# Substitutions in a nanobody against a Nocardiaceae DUF3263 protein

The target is a DUF3263 domain-containing protein from Nocardiaceae.

Target sequence, possibly a single domain: MDTDSAMIDFAVKWRHWDGGPDEDIFVEFGIPAYQFFFRLRRLLSTHRWHQLTPHLITQLTDICERRLHVPQTRAG

Starting nanobody (VHH), numbered sequentially along the chain: ELQLVESGGGLVQAGGSLTVSCAASGFTGSYIPEGWSRQAPGKERELVAGIYSGGRLYYADTVKGRFTISRDNAKNTLYLQMNSLKPEDTAMYYCARLAYEASTRTFTDYWGQGTQVTVSG

This is the structural model for those sequences.
């Protein structure tokens, strides 16, 4: 239930805001943004989400690709 | 009901500067992300700059260092100062806010009508 559904809902809410700020992701899910978008990309590619149009799936996937190409700052 | 009105677009030469403004009315709630997106002909709308809850700023990599977003709380007006403009910055610029509607427990994006920025040269 519901971590997966919650991740989708969060991404839809933030779809026009580049997927949302790192802080909001950590507050909501307890994980770094990189891990969130890695998991979200997998969910979008491996599940059928009846509430998501093909355009929205593409939009969210593009967001994941952009957020996953941002250099990580977790040195040390 | 929230209304957003952009202004300040126009024609400017490459290397030039322009400020666009977004006046907001009818909204009395807490701040929720607000910002600027742009759409060039034949392209998808992209987020250019934003102010998130807590005041954290976002800039797209393509504009970082050249654009500055700011807000005048007294006028409820959002600004985007654009410097070192390039032909690639040509687009319709839309201001937007994400609002939470307590009665429906939903988030809704509000958009203005847009202001055209055209960079020649």
């Amino acid at each position: 239930m519901d971590t997966d559904s919650a991740m989708i809902d969060f991404a839809v809410k933030w779809r026009h805001w580049d997927g949302g700020p790192d802080e909001d992701i950590f507050v909501e899910f307890g994980i770094p943004a990189y891990q969130f978008f890695f998991r979200l990309r997998r969910l979008l590619s491996t599940h059928r989400w009846h509430q998501l149009t093909p355009h929205l799936i593409t939009q969210l996937t593009d967001i994941c690709e952009r957020r996953l190409h941002v250099p990580q700052t977790r040195a040390g | 009901e929230l209304q957003l009105v952009e202004s300040g677009g126009g024609l400017v030469q490459a290397g030039g500067s322009l400020t666009v403004s977004c006046a907001a009315s009818g909204f009395t709630g807490s701040y929720i992300p607000e910002g600027w997106s742009r759409q060039a002909p034949g392209k998808e709308r992209e987020l250019v700059a934003g102010i998130y809850s807590g005041g954290r700023l976002y800039y797209a990599d393509t504009v970082k260092g050249r654009f500055t977003i700011s807000r005048d709380n007294a006028k409820n007006t959002l600004y985007l100062q654009m410097n070192s403009l390039k032909p690639e910055d040509t687009a319709m610029y839309y201001c937007a806010r994400l609002a939470y509607e307590a009665s429906t427990r939903t988030f809704t994006d509000y958009w203005g009508q847009g202001t055209q920025v055209t960079v020649s040269g």

All structures and effects on binding are computed predictions, plausible estimates at best, and none has been measured.

## 1. I32D and F107Y

The starting binder receives I32D in CDR1 and F107Y in CDR3. Ile32 has no consistent target contact, while Phe107 rests against target Lys13. Relative to the start, predicted binding is better, and the variant becomes the template, the best design so far.

Asp32 grazes target Trp14, and Tyr107 keeps the Lys13 contact. More polar side chains may suit this edge of the site, but neither substitution can be credited alone.

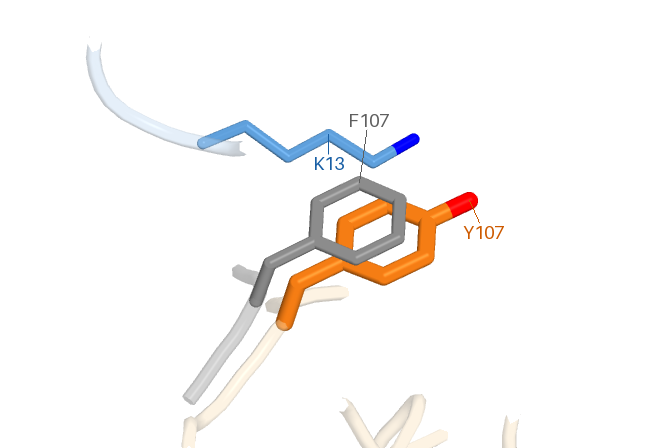
F107Y beside target Lys13, with the old side chain in gray, the new one in orange and the target in blue. The close-ups each come from a single predicted structure, whose polar contacts are dashed; the text follows the consensus of the predictions, so the two can differ.

## 2. P33W and Y58H

This trial combines P33W in CDR1 with Y58H in CDR2. Binder Pro33 lies against target Trp14 and Trp17, and Tyr58 against target Asp18. Swapping in the pair is predicted to leave a far weaker binder, so the template stands.

The variant cannot be placed reliably on the target. A bulky indole may crowd the two target tryptophans, although His58 could also be responsible.

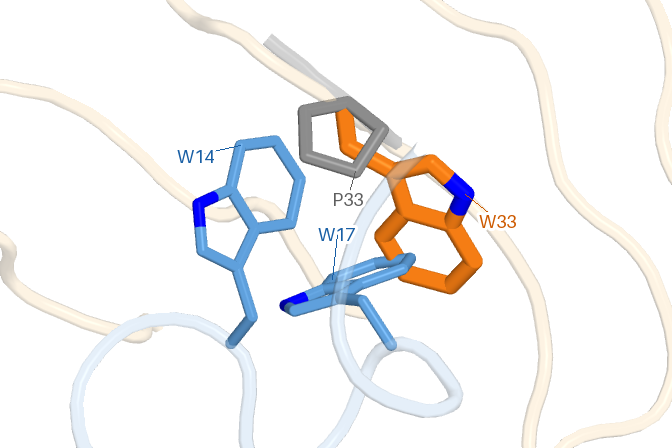
P33W overlaid on the template's pose, with target Trp14 and Trp17.

## 3. Y107R

Y107R replaces the binder ring that leans on target Lys13. If this substitution is made, binding is likely to be much poorer, and it is not kept.

No dependable binding mode emerges. Arginine plausibly repels the lysine while removing a flat surface for its aliphatic stem.

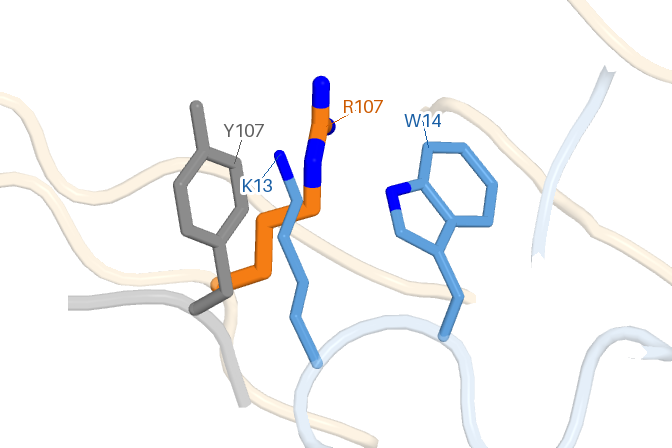
Y107R overlaid on the template's pose, with target Lys13 and Trp14.

## 4. Y52V

Y52V shortens a CDR2 residue that contacts target Trp14 and Pro21 and hydrogen-bonds to the backbone of target Trp17. Against the template, modelled binding is far worse, and Tyr52 stays.

The geometry of the complex becomes uncertain. Valine lacks both the ring's reach and the hydroxyl, so it probably forfeits packing and hydrogen bond together.

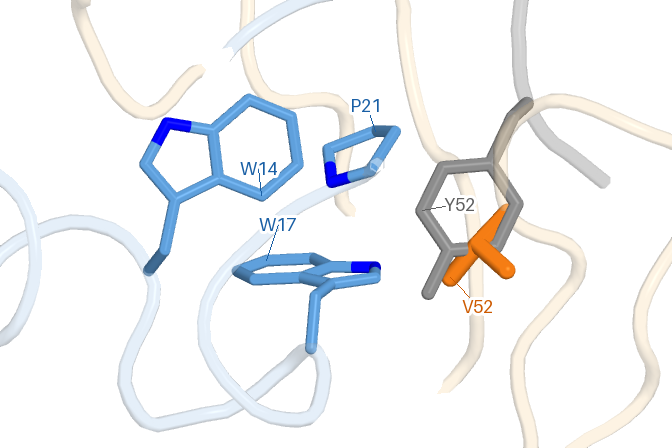
Y52V with target Trp14, Trp17 and Pro21.

## 5. D32M and P33M

D32M and P33M alter neighboring CDR1 residues. Asp32 only brushes target Trp14, whereas Pro33 sits against target Trp14 and Trp17. Introducing the methionines is expected to give a weaker binder, and the template is unchanged.

Met32 packs against Trp14 and Met33 against both tryptophans, but binder Tyr52 loses its hydrogen bond to the Trp17 backbone. The longer side chains may shift the fit enough to break that bond.

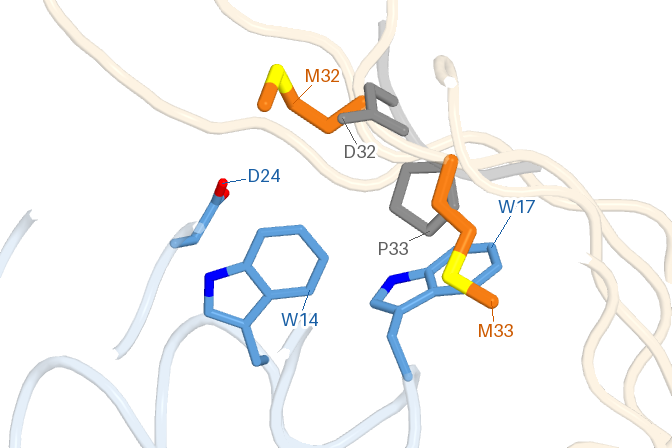
P33M and D32M with target Trp14, Trp17 and Asp24.

## 6. P33N and D109G

P33N changes the binder proline adjoining target Trp14 and Trp17, and D109G removes a CDR3 carboxylate that hydrogen-bonds to Trp17. With both made, binding is likely to be much poorer, so neither is retained.

The binder has no well-defined placement. Loss of the hydrogen bond and a polar amide against aromatic rings are both possible causes.

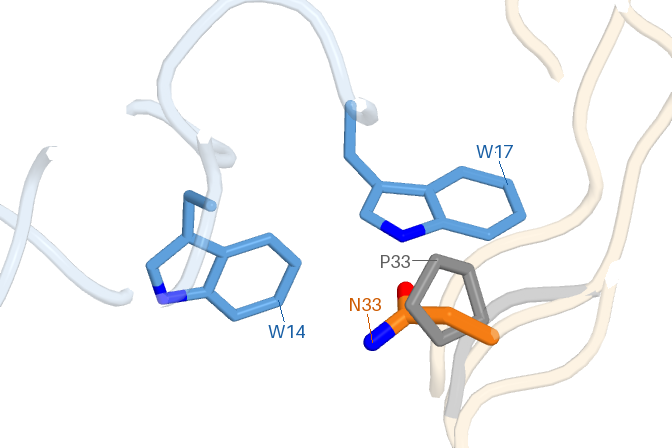
P33N overlaid on the template's pose, with target Trp14 and Trp17.

## 7. D109R

D109R reverses the charge of binder Asp109, the hydrogen-bond partner of target Trp17. Compared with the template, computed binding is far worse, and aspartate remains.

New contacts cannot be assigned with confidence. Arginine is longer and donates hydrogen bonds where aspartate accepts them, which probably makes it a poor match here.

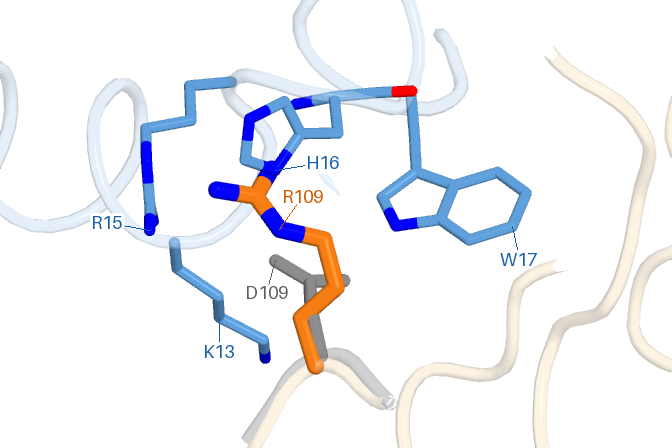
D109R overlaid on the template's pose, with target Lys13, Arg15, His16 and Trp17.

## 8. E34M and E101D

E34M in CDR1 accompanies E101D in CDR3. Glu34 has marginal contact with target Trp17, and Glu101 has no persistent target partner. Swapping in these residues is predicted to yield a stronger binder, which becomes the template.

Met34 still only skims Trp17, and Asp101 forms no stable contact. The contacts do not explain the gain.

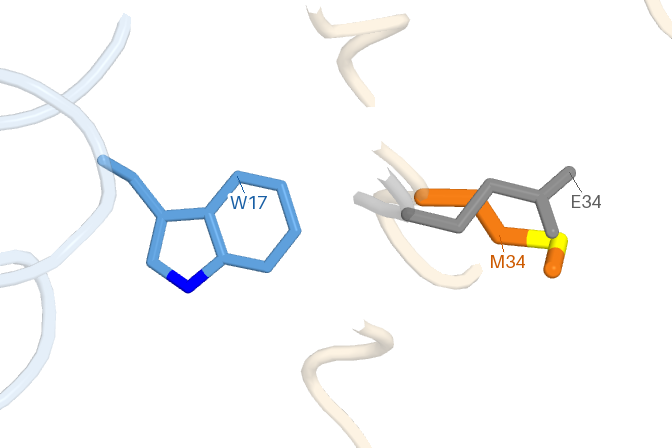
E34M with target Trp17.

## 9. Y107V and D109F

Y107V and D109F both fall in CDR3. Tyr107 lies along target Lys13, and Asp109 now hydrogen-bonds to target His16 as well as Trp17. If both are replaced, binding is likely to be far poorer, and the pair is dropped.

The prediction settles on no reliable complex. Valine presumably offers the lysine less surface, and phenylalanine cannot reproduce the carboxylate's bonds.

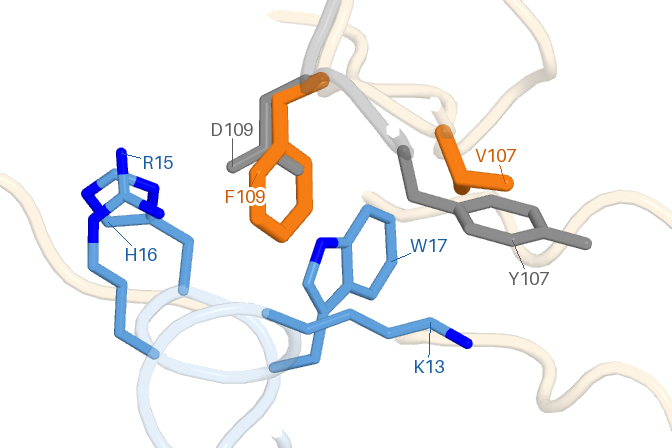
D109F and Y107V overlaid on the template's pose, with target Lys13, Arg15, His16 and Trp17.

## 10. D109F

D109F alone removes the binder's carboxylate bonds to target His16 and Trp17. Predicted binding is far worse than that of the template, which is kept.

Placement is again uncertain, so this substitution is damaging even with Tyr107 intact. Together with D109R, it suggests that the position needs a compact hydrogen-bond acceptor.

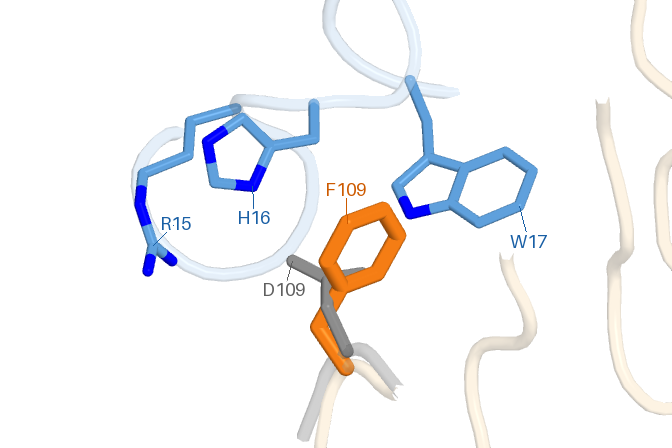
D109F overlaid on the template's pose, with target Arg15, His16 and Trp17.

## 11. L98H

L98H changes a CDR3 leucine nestled among target Lys13, Trp14 and Trp17. Swapping in histidine is expected to leave a much weaker binder, so Leu98 stays.

His98 touches the same residues, and binder Glu44 gains a hydrogen bond to target His55. However, binder Pro33 loses its packing with Trp17, and binder Tyr52 with Trp14. A rigid, polar imidazole seems to unsettle the hydrophobic cluster more than the new bond can offset.

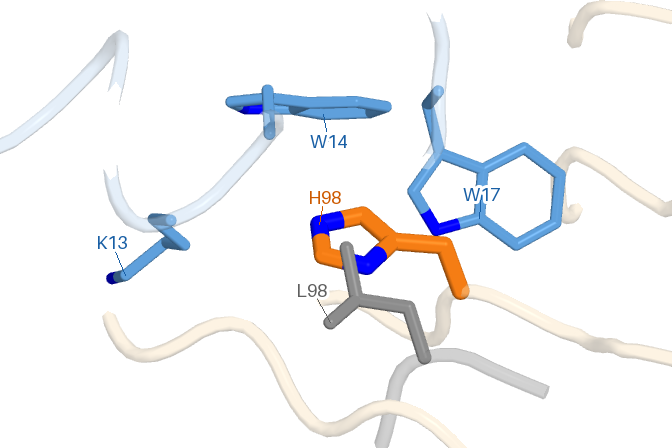
L98H with target Lys13, Trp14 and Trp17.

## 12. Y58P and L98G

Y58P replaces the binder ring next to target Asp18, and L98G deletes the side chain contacting target Lys13, Trp14 and Trp17. If both are made, binding is likely to be much poorer, and the template stands.

No trustworthy arrangement is found. Glycine may leave a cavity, and proline may distort its strand, but the trial does not separate these effects.

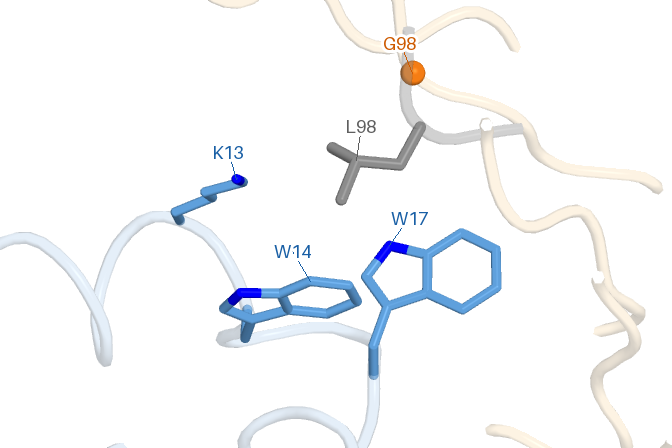
L98G overlaid on the template's pose, with target Lys13, Trp14 and Trp17.

## 13. G35D and Y52V

G35D adds a charge at a CDR1 position that lightly touches target Trp17. Y52V removes the binder tyrosine that meets target Trp14, Trp17 and Pro21 and bonds to the Trp17 backbone. Relative to the template, modelled binding is far worse, and both are discarded.

The binding mode is unresolved. Because Y52V alone has a similar effect in trial 4, little can be inferred about Asp35.

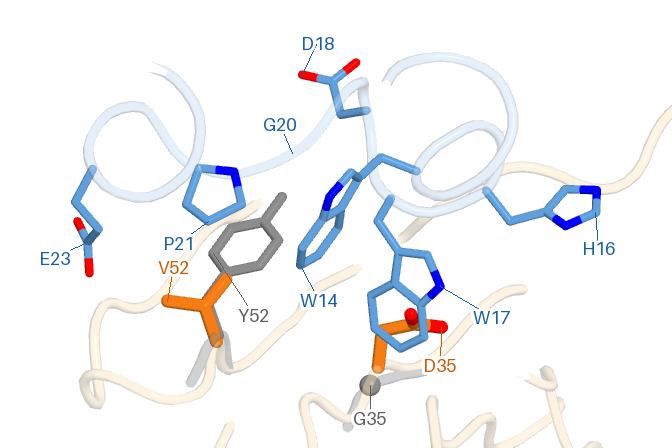
Y52V and G35D overlaid on the template's pose, with target Trp14, His16, Trp17, Asp18, Gly20, Pro21 and Glu23.

## 14. Y58F and R97N

Y58F strips the hydroxyl from the binder ring beside target Asp18, and R97N changes a CDR3 arginine that scarcely reaches target Trp17. Introducing the pair is predicted to give a far weaker binder, so neither carries forward.

The variant has no convincing docked position. The hydroxyl may matter near Asp18, or Arg97 may support the shape of CDR3.

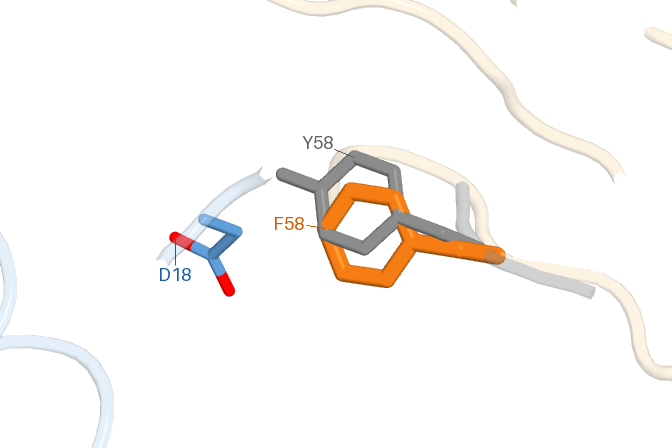
Y58F overlaid on the template's pose, with target Asp18.

## 15. P33A

P33A trims the CDR1 residue lying against target Trp14 and Trp17. If alanine is introduced, binding is likely to be better, and this variant becomes the template.

Ala33 keeps only the Trp17 contact, and binder Tyr52 no longer packs against Trp17. Binder Asp32, however, now forms a salt bridge with target Lys13 and rests on Trp14. A smaller residue without proline's backbone constraint probably lets the loop bring Asp32 closer.

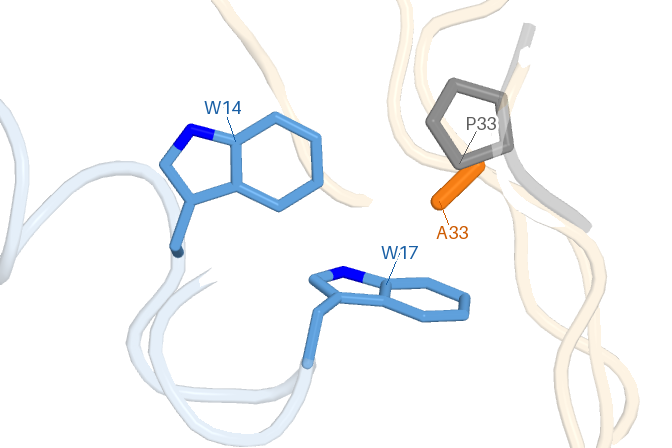
P33A with target Trp14 and Trp17.

## 16. A33V and A96S

A33V in CDR1 and A96S in CDR3 alter two alanines that abut target Trp17. Against the template, computed binding is far worse, and both alanines are retained.

Val33 contacts target Trp14 and Trp17, and Ser96 still meets Trp17, so the contacts alone do not explain the loss. Crowding by the branched valine or an unsatisfied serine hydroxyl may contribute.

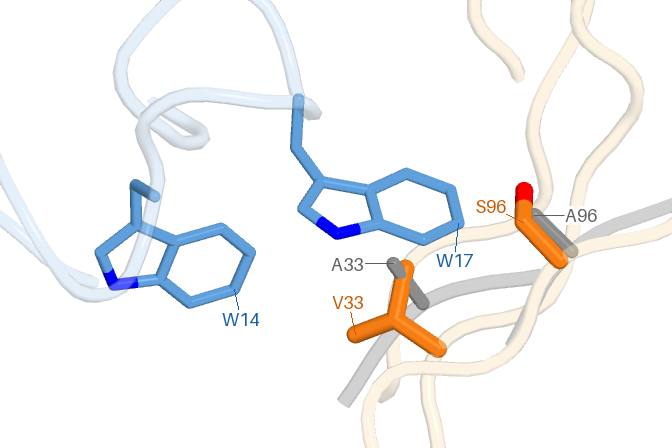
A33V and A96S with target Trp14 and Trp17.

## Final design and target preferences

The best design is the trial 15 variant, carrying I32D, P33A, E34M, E101D and F107Y. Its interface is modelled with confidence, and its predicted binding is far better than that of the start.

Final sequence: ELQLVESGGGLVQAGGSLTVSCAASGFTGSYDAMGWSRQAPGKERELVAGIYSGGRLYYADTVKGRFTISRDNAKNTLYLQMNSLKPEDTAMYYCARLAYDASTRTYTDYWGQGTQVTVSG

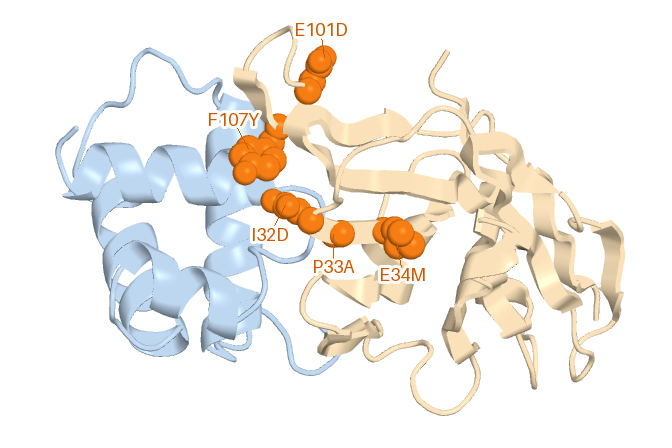
The whole final complex, with the target in pale blue, the binder in pale orange and side chains that differ from the start as orange spheres.

The predictions favor a binder that closely surrounds target Trp17, in a loop, and the nearby helical Lys13 and Trp14. Single substitutions give the clearest support for an aliphatic Leu98, a Tyr52 that both packs and hydrogen-bonds, a short acceptor at Asp109, an aromatic ring at position 107 and a small residue at position 33.

Binder Leu47 and Ala96 add nonpolar surface against target Trp17, while binder Trp111 meets target His16 and binder Tyr58 meets target Asp18. Salt bridges link binder Asp32 to target Lys13 and binder Arg56 to target Glu23. None of these binder positions is tested in isolation.

The predictions disfavor positive charge at binder positions 107 and 109, a hydrophobic ring at 109, a polar ring at 98 and shortening of Tyr52. Paired substitutions also suggest avoiding larger side chains at position 33, where touching more of the target does not ensure stronger predicted binding.